Client: The target is a DUF2237 domain-containing protein: MDRPLNVFGRPLGQCGTDPVTGFYRDGYCNTGPADGGSHTVAAVVSRKWLEFSASKGNDLRPILSEGCSWCLCVSRWKQSLDAYRRGELPKEGVPKVKLEATHQRALDVVSLEDLKGFALDDAGGRSAAQDPALGGPIR

The starting minibinder is: DQRRRDAREALRLVRELMRIFRGNRAIQAVLRAIGTADTPDPRFTVDNLREILALAYSRSPAEIRAMLKDLLGRISQ

Here is the predicted structure of the unmutated complex.
């Protein structure tokens, strides 16, 4: 039996359980044929993203707040990335990504390099990838 | 077409629940978010709202709010 794999080809890590997330409501950003949205990006949402996404018909503010983990539809995460690249959304508006918990099917829509550019640093202090020129115009 | 009919029915059901829970600000906020969601599958929303509406008088407002929050999370992208 195959286990779901993350973007590194390793077993998919848990995204979060408070609130419980995932298409199957098991805390994992797993996916399957019934998941038309491909809820594969494990992310930590910000207030800026919640406001941005609400303006796009995706209002999660009644259930999420700053710092909550959520399995995002990959196209919604990409929407925020594209808006940031157009200068329409600050970098804080693109949710940080839990790469170990992000399903490999997210790579059907976004690149691993895109996801790495917004990787969540853990308490162990993972070094930034590099690319401070792409780190966002606002500090 | 059927998608548009389902979207109108979802809004009707949202408005009915807003009437039942008039004065409950938390339930109103969730219902507004459901009613404005840009979902490709309004039939799923309709089916779930009908189920919740059928329970509106037999469950506590806190239970109804929890069911609506779950629905919002499922229809959100």
């Amino acid at each position: 039996m195959d286990r779901p794999l993350n973007v590194f080809g390793r077993p998919l890590g848990q995204c979060g359980t408070d609130p419980v997330t995932g298409f199957y409501r098991d805390g994992y950003c797993n996916t399957g044929p019934a998941d038309g949205g491909s809820h594969t990006v494990a992310a930590v949402v910000s207030r800026k993203w919640l406001e941005f996404s609400a303006s796009k018909g995706n209002d999660l503010r009644p259930i999420l707040s700053e710092g909550c983990s959520w399995c995002l539809c990959v196209s919604r995460w990409k929407q925020s990335l594209d808006a940031y690249r157009r200068g329409e959304l600050p970098k804080e508006g693109v949710p940080k990504v839990k790469l170990e918990a992000t399903h490999q099917r997210a790579l059907d829509v976004v690149s691993l390099e895109d996801l790495k550019g917004f990787a969540l640093d853990d308490a162990g202090g993972r070094s930034a990838a590099q690319d401070p020129a792409l780190g966002g115009p606002i500090r | 077409d059927q998608r548009r009919r389902d979207a109108r029915e979802a809004l009707r059901l949202v408005r009915e629940l807003m009437r039942i829970f008039r004065g409950n600000r938390a339930i109103q906020a969730v219902l507004r978010a459901i009613g404005t969601a840009d979902t490709p599958d309004p039939r799923f929303t309709v089916d779930n709202l009908r189920e919740i509406l059928a329970l509106a008088y037999s469950r506590s407002p806190a239970e109804i709010r929890a069911m609506l929050k779950d629905l919002l999370g499922r229809i959100s992208q």

Consultant: All structures and binding changes discussed here are computed predictions, not lab measurements.

Client: Does swapping V30I, F44Y and S76G into the binder leave binding intact?

Consultant: Yes, and it is predicted to improve it. In the binder's tail, G76 keeps the backbone hydrogen bond to target H39 but gives up serine's packing against target L60. Binder L72 gains contact with target I63. I30 still only grazes target P62, and position 44 stays off the interface. No single swap can take the credit. This candidate becomes the reference, the design that further swaps build on.

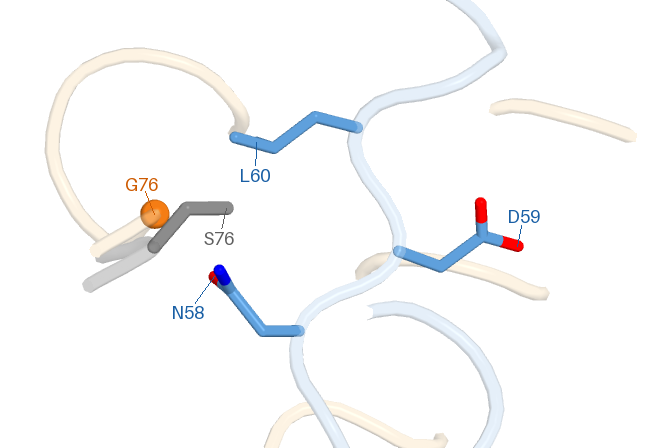
S76G near target N58, D59 and L60, with the old side chain gray, the new one orange and target residues blue. Only one of the repeated predictions is pictured each time, with dashes for its possible hydrogen bonds; only those that persist from model to model count as bonds in the text.

Client: Would K69R with G76A tighten or loosen the grip?

Consultant: Loosen it sharply, by prediction. R69, in helix 4, still rests against target I63 and adds a hydrogen bond to its backbone. A76 meets target L60 but loses the bond to target H39, which may outweigh those gains.

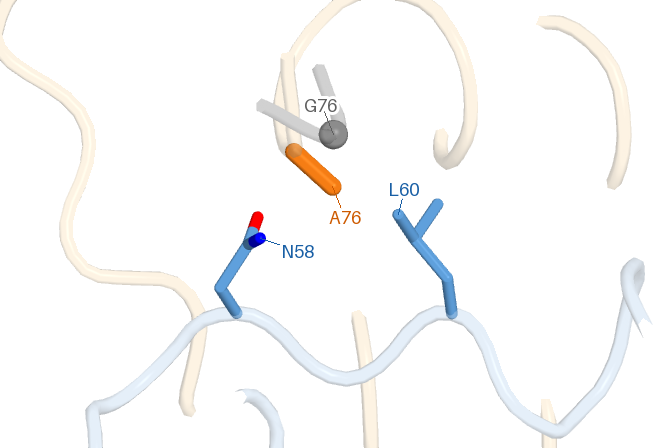
G76A beside target N58 and L60.

Client: Would K69L with L72A hurt the binder's grip?

Consultant: Yes, it should weaken binding greatly, and no reliable bound structure emerges. In the reference, L72 on helix 4 nestles against target L60, P62 and I63, while K69 also leans on I63. Alanine is probably too short to cover that hydrophobic patch.

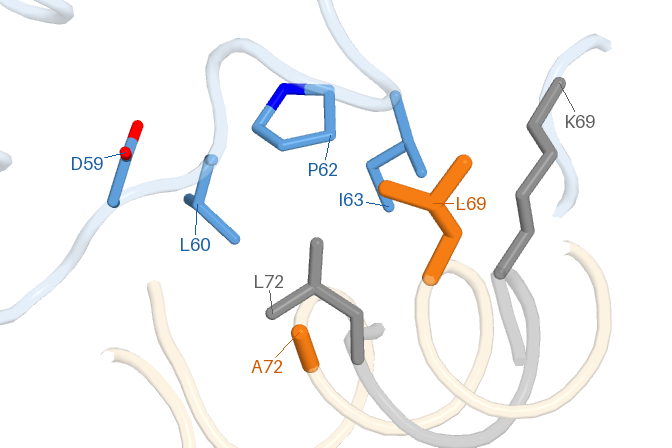
L72A and K69L with target L60, P62 and I63.

Client: Suppose someone swaps in K69M, L72A and G73A. Is that an upgrade?

Consultant: No, a large predicted downgrade, again with no dependable placement. The same hydrophobic contacts are at stake, along with G73's backbone hydrogen bond to target R25. L72A is a recurring suspect, so this says little about G73A itself.

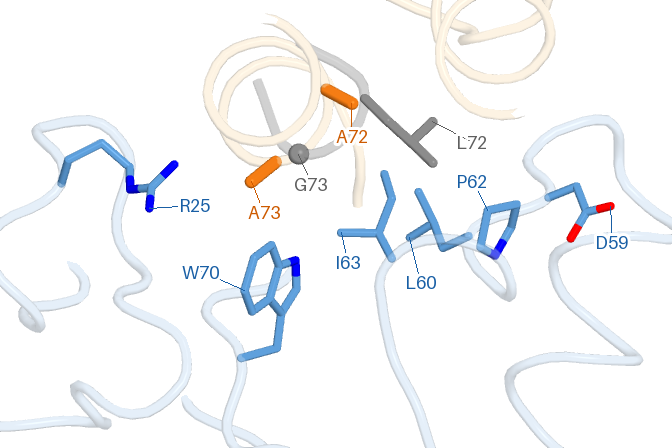
L72A and G73A with target R25, L60, P62, I63 and W70.

Client: Where does a candidate with A7K, D38E and Y44P land relative to the reference?

Consultant: Far below it in predicted binding. Loop residue E38 keeps the backbone pairing with target G57 and adds a backbone hydrogen bond to target R76. However, binder G76 lets go of target H39, and Q77 stops packing against target R76. Positions 7 and 44 have no lasting target contact, but proline may distort helix 3.

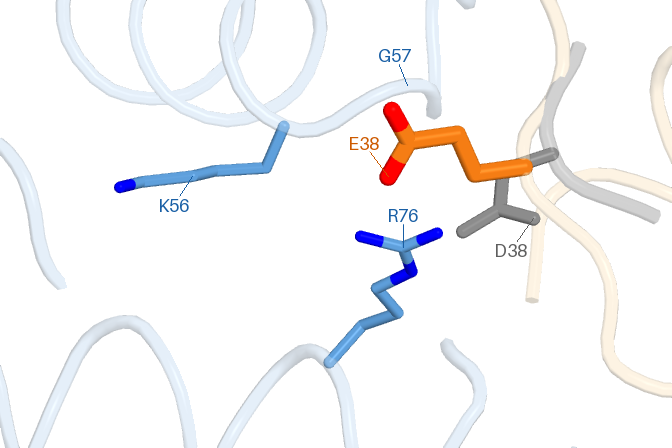
D38E beside target K56, G57 and R76.

Client: I'm worried L72V, R74E and Q77N might wreck binding. Should I be?

Consultant: Yes, binding is predicted to worsen greatly, leaving the binder's position uncertain. R74E looks attractive because it replaces a positive charge beside target R25. But valine shortens the hydrophobic side chain at 72, and asparagine shortens Q77, which holds target N58, C73 and R76. Any of the swaps could be responsible.

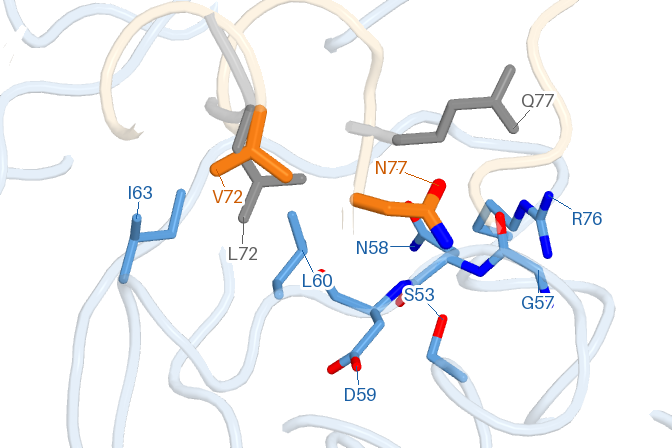
Q77N and L72V overlaid on the reference pose, with target N58, L60, I63 and R76.

Client: Do A37M and G73A leave binding intact?

Consultant: Yes, and they improve the prediction greatly. Where A37 only brushes target G57, the longer methionine reaches from its loop to lie against target N58. A73 trades glycine's backbone bond to target R25 for packing against target W70, whose aromatic ring suits a methyl group. Both plausibly improve the fit, and this candidate becomes the reference.

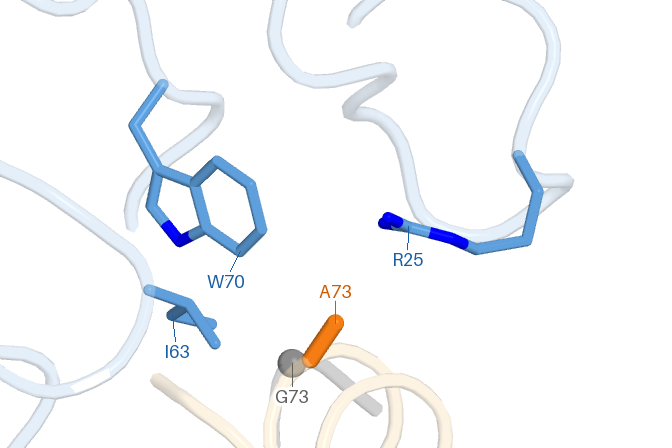
G73A with target R25, I63 and W70.

Client: Would A33K, K69G and R74E tighten or loosen the grip?

Consultant: They are expected to loosen it severely, with no trustworthy bound arrangement. A33, in helix 2, sits against target D59 and P62, where lysine may not fit despite its favorable charge. K69G removes the side chain touching target I63, and R74E replaces the one lying along target R25.

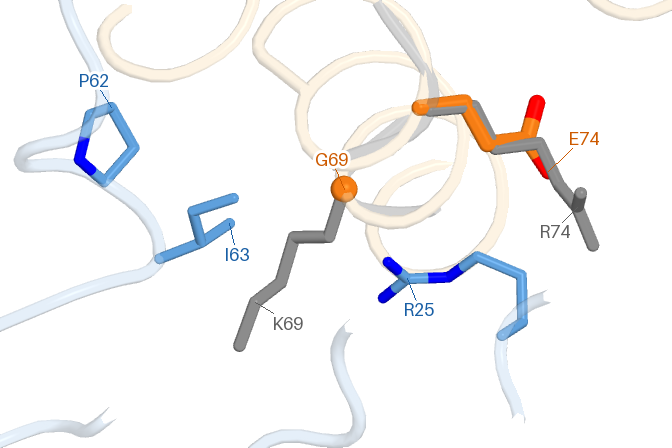
R74E and K69G overlaid on the reference pose, with target R25, P62 and I63.

Client: Would T36I, K69H and L72P hurt the grip?

Consultant: Yes, modelled binding falls steeply, and no clear complex forms. T36 only skims target G57 and D59. The likelier cause is in helix 4, where proline removes leucine's hydrophobic reach and may break the helix.

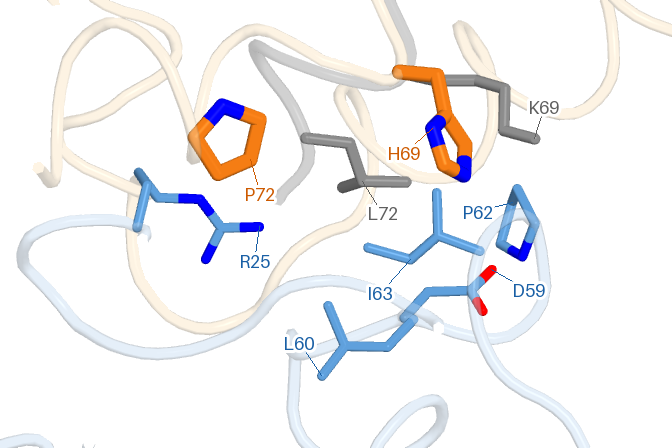
L72P and K69H overlaid on the reference pose, with target L60, P62 and I63.

Client: Suppose the swaps are T36V, D38P and A73L. An upgrade?

Consultant: No, a major predicted downgrade, without a convincing pose. Proline lacks a backbone NH and could upset the pairing of position 38 with target G57. Leucine may also be too bulky where alanine fits against target W70.

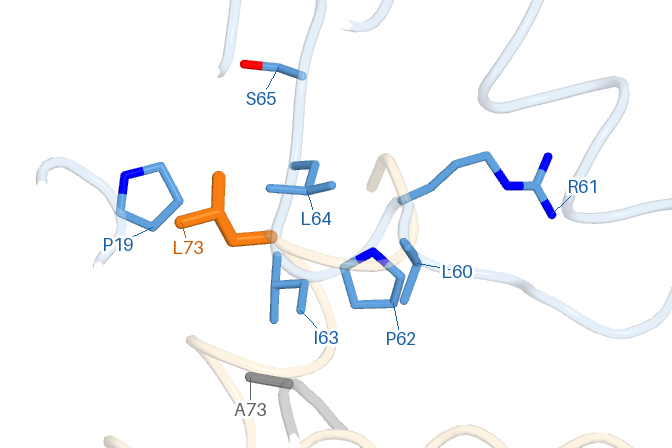
A73L overlaid on the reference pose, with target P19 and L60 through S65.

Client: Where does the A33L, K69M and L72V candidate land?

Consultant: Far below the reference, by prediction, with its placement unresolved. Leucine at 33 may crowd target D59 and P62, while valine at 72 is shorter than leucine and less suited to a helix. K69M's share is unclear.

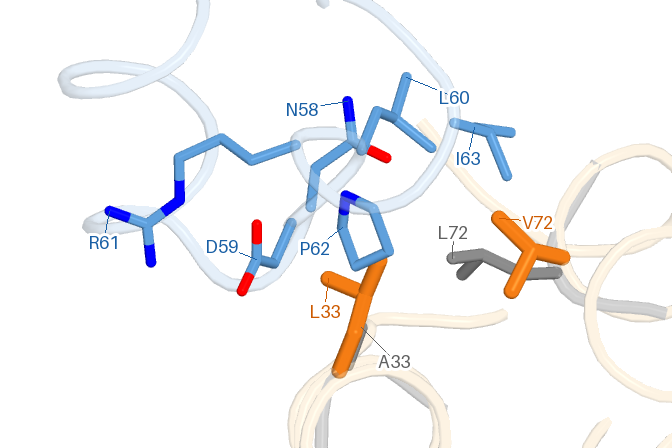
L72V and A33L overlaid on the reference pose, with target D59, L60, P62 and I63.

Client: Should I worry about M37A, Y44F and A73G?

Consultant: Yes, binding is predicted to be much worse. These reversions give up the packing against target N58 and W70, while position 44 remains out of contact. Binder L72 also loses target L60, and the tail loses hydrogen bonds to target H39 and R76. M37 and A73 may therefore help seat the wider interface.

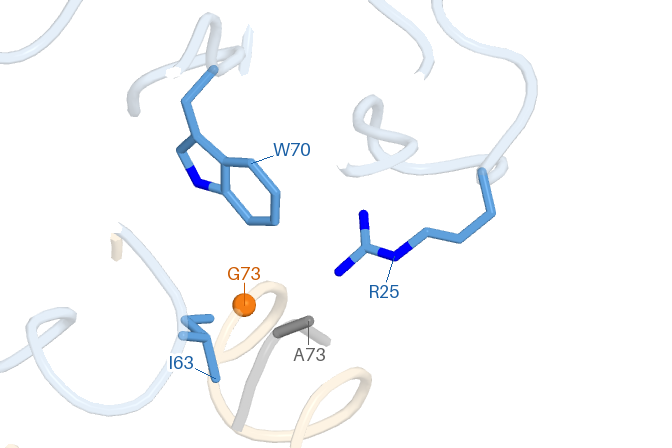
A73G with target R25, I63 and W70.

Client: Do L72H, R74W and Q77M leave binding intact?

Consultant: No, they should impair it badly, and no credible pose remains. Histidine brings polarity to the target's hydrophobic patch, tryptophan adds bulk beside target R25, and methionine cannot make glutamine's side-chain hydrogen bond to target R76. Each could contribute.

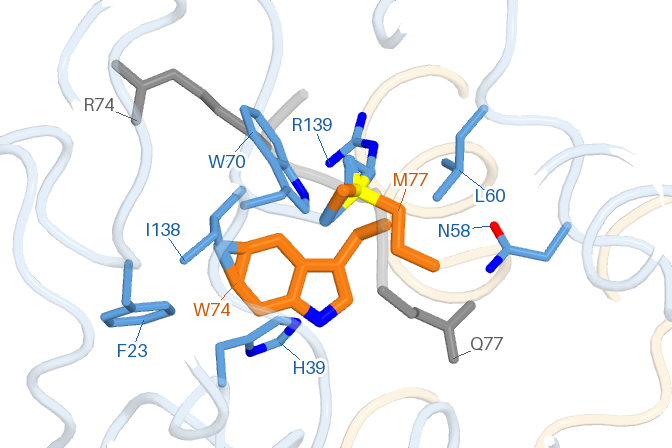
Q77M and R74W with target F23, H39, N58, L60 and W70.

Client: Would A29L with Q77N tighten or loosen the grip?

Consultant: Loosen it, according to the prediction. Position 29 only grazes target P62 either way. N77 keeps the backbone bonds to target N58 and C73 and adds packing against N58, but lacks the hydrogen bond to target R76. Binder D38 gains a salt bridge to that arginine, while L72 slips off target L60. The losses seem to outweigh the gains.

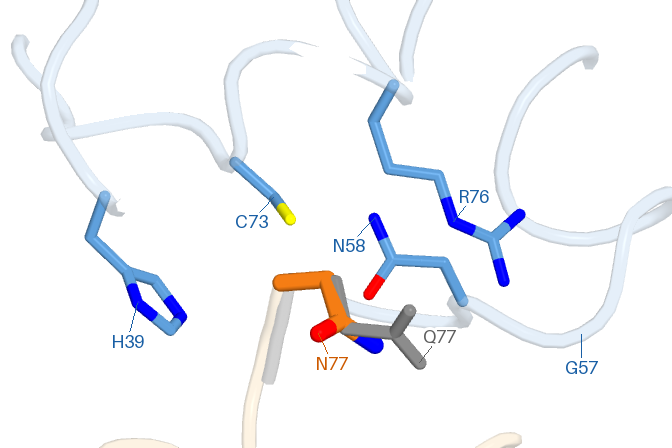
Q77N with target N58, C73 and R76.

Client: Would E16R, N24D and Q77H hurt the grip?

Consultant: No, they are predicted to improve it, making this the new reference. H77 has the same contacts as N77, and binder D38 again forms the salt bridge with target R76. This time L72 stays on target L60, which may be the difference. Binder R16 and D24 have no stable target contact, though indirect effects are possible.

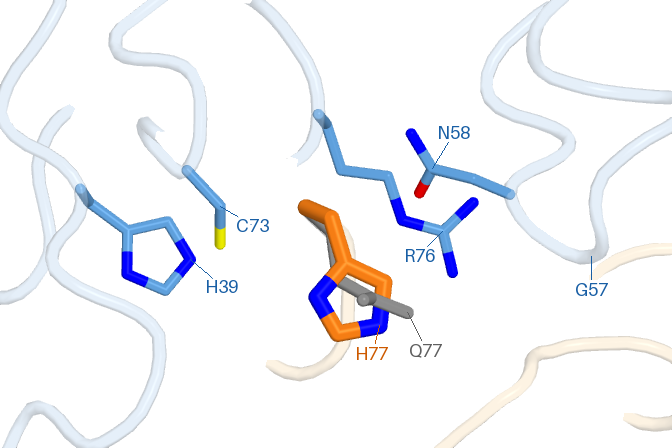
Q77H with target N58, C73 and R76.

Client: Suppose someone swaps in A29I, K69Q and R74H. Is that an upgrade?

Consultant: No, a steep computed downgrade. The binder shifts, none of the swapped residues keeps a lasting hold on the target, and L72 leaves target L60. K69 and R74 may help position helix 4 against target I63 and R25, despite the like charges of the arginines.

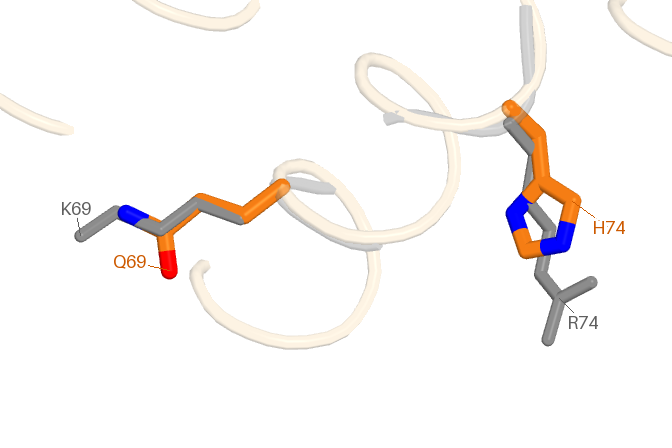
K69Q and R74H, with the reference binder overlaid on the new pose and no target residue near enough to draw.

Client: Where does R25P with M37S in the binder land?

Consultant: Far below the reference in predicted binding. Serine loses methionine's packing against target N58 and merely brushes target G57, as alanine does. The binder's own R25 is off the interface, but proline there could disturb helix 2.

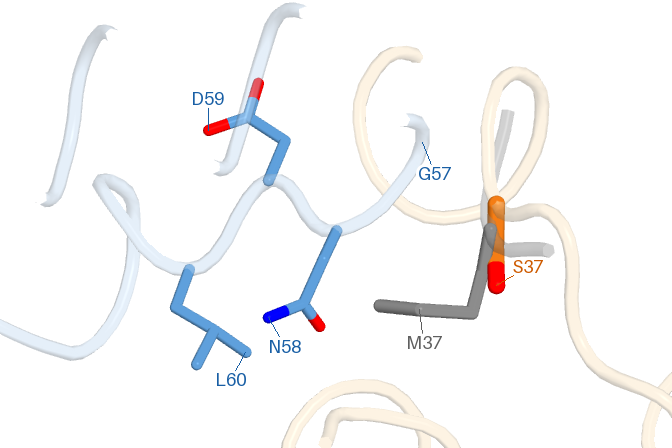
M37S with target G57, N58, D59 and L60.

Client: I'm worried about M37A, D38E and H77Q. Should I be?

Consultant: Yes, predicted binding drops greatly. A37 falls short of target N58, and E38 keeps its backbone bond to target G57 but loses the salt bridge to target R76. Q77 restores a hydrogen bond to that arginine, apparently without making up the difference.

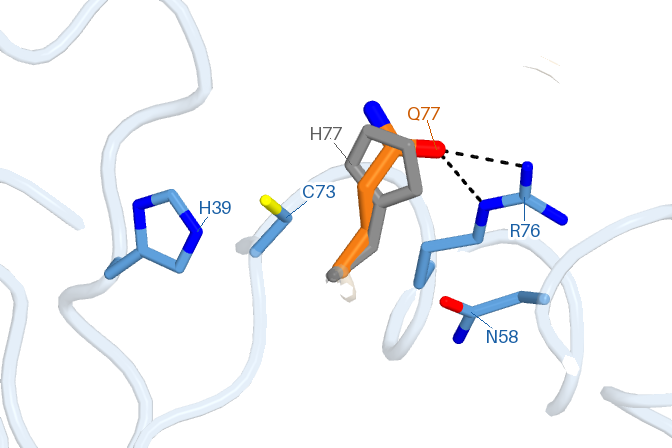
H77Q with target H39, N58, C73 and R76.

Client: Which design comes out best overall?

Consultant: The one carrying E16R, N24D, V30I, A37M, F44Y, G73A, S76G and Q77H, predicted to bind far better than the start: DQRRRDAREALRLVRRLMRIFRGDRAIQAILRAIGTMDTPDPRYTVDNLREILALAYSRSPAEIRAMLKDLLARIGH

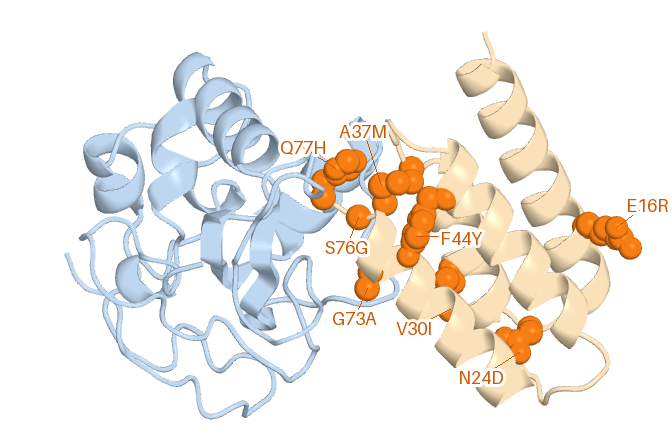
The final complex, with the target pale blue, the binder pale orange and side chains that differ from the start as orange spheres.

Client: So what does this target want from a binder?

Consultant: The predictions favor close packing from helix 4: leucine at 72 against target L60, P62 and I63, a small alanine at 73 against target W70, and the long K69 and R74 along target I63 and R25. Nearby, they favor a small A33 against target D59 and P62, methionine at 37 reaching target N58, and aspartate at 38 pairing with target G57 and R76. In the tail, they favor G76 bonded to target H39, and H77 packed against target N58, C73 and R76 with its backbone hydrogen bonds intact.

They disfavor replacing L72 or K69, shortening M37, adding large side chains at 33 or 73, introducing prolines, and replacing R74 just to relieve a like charge. Every candidate combines swaps, so these preferences for individual positions remain inferences.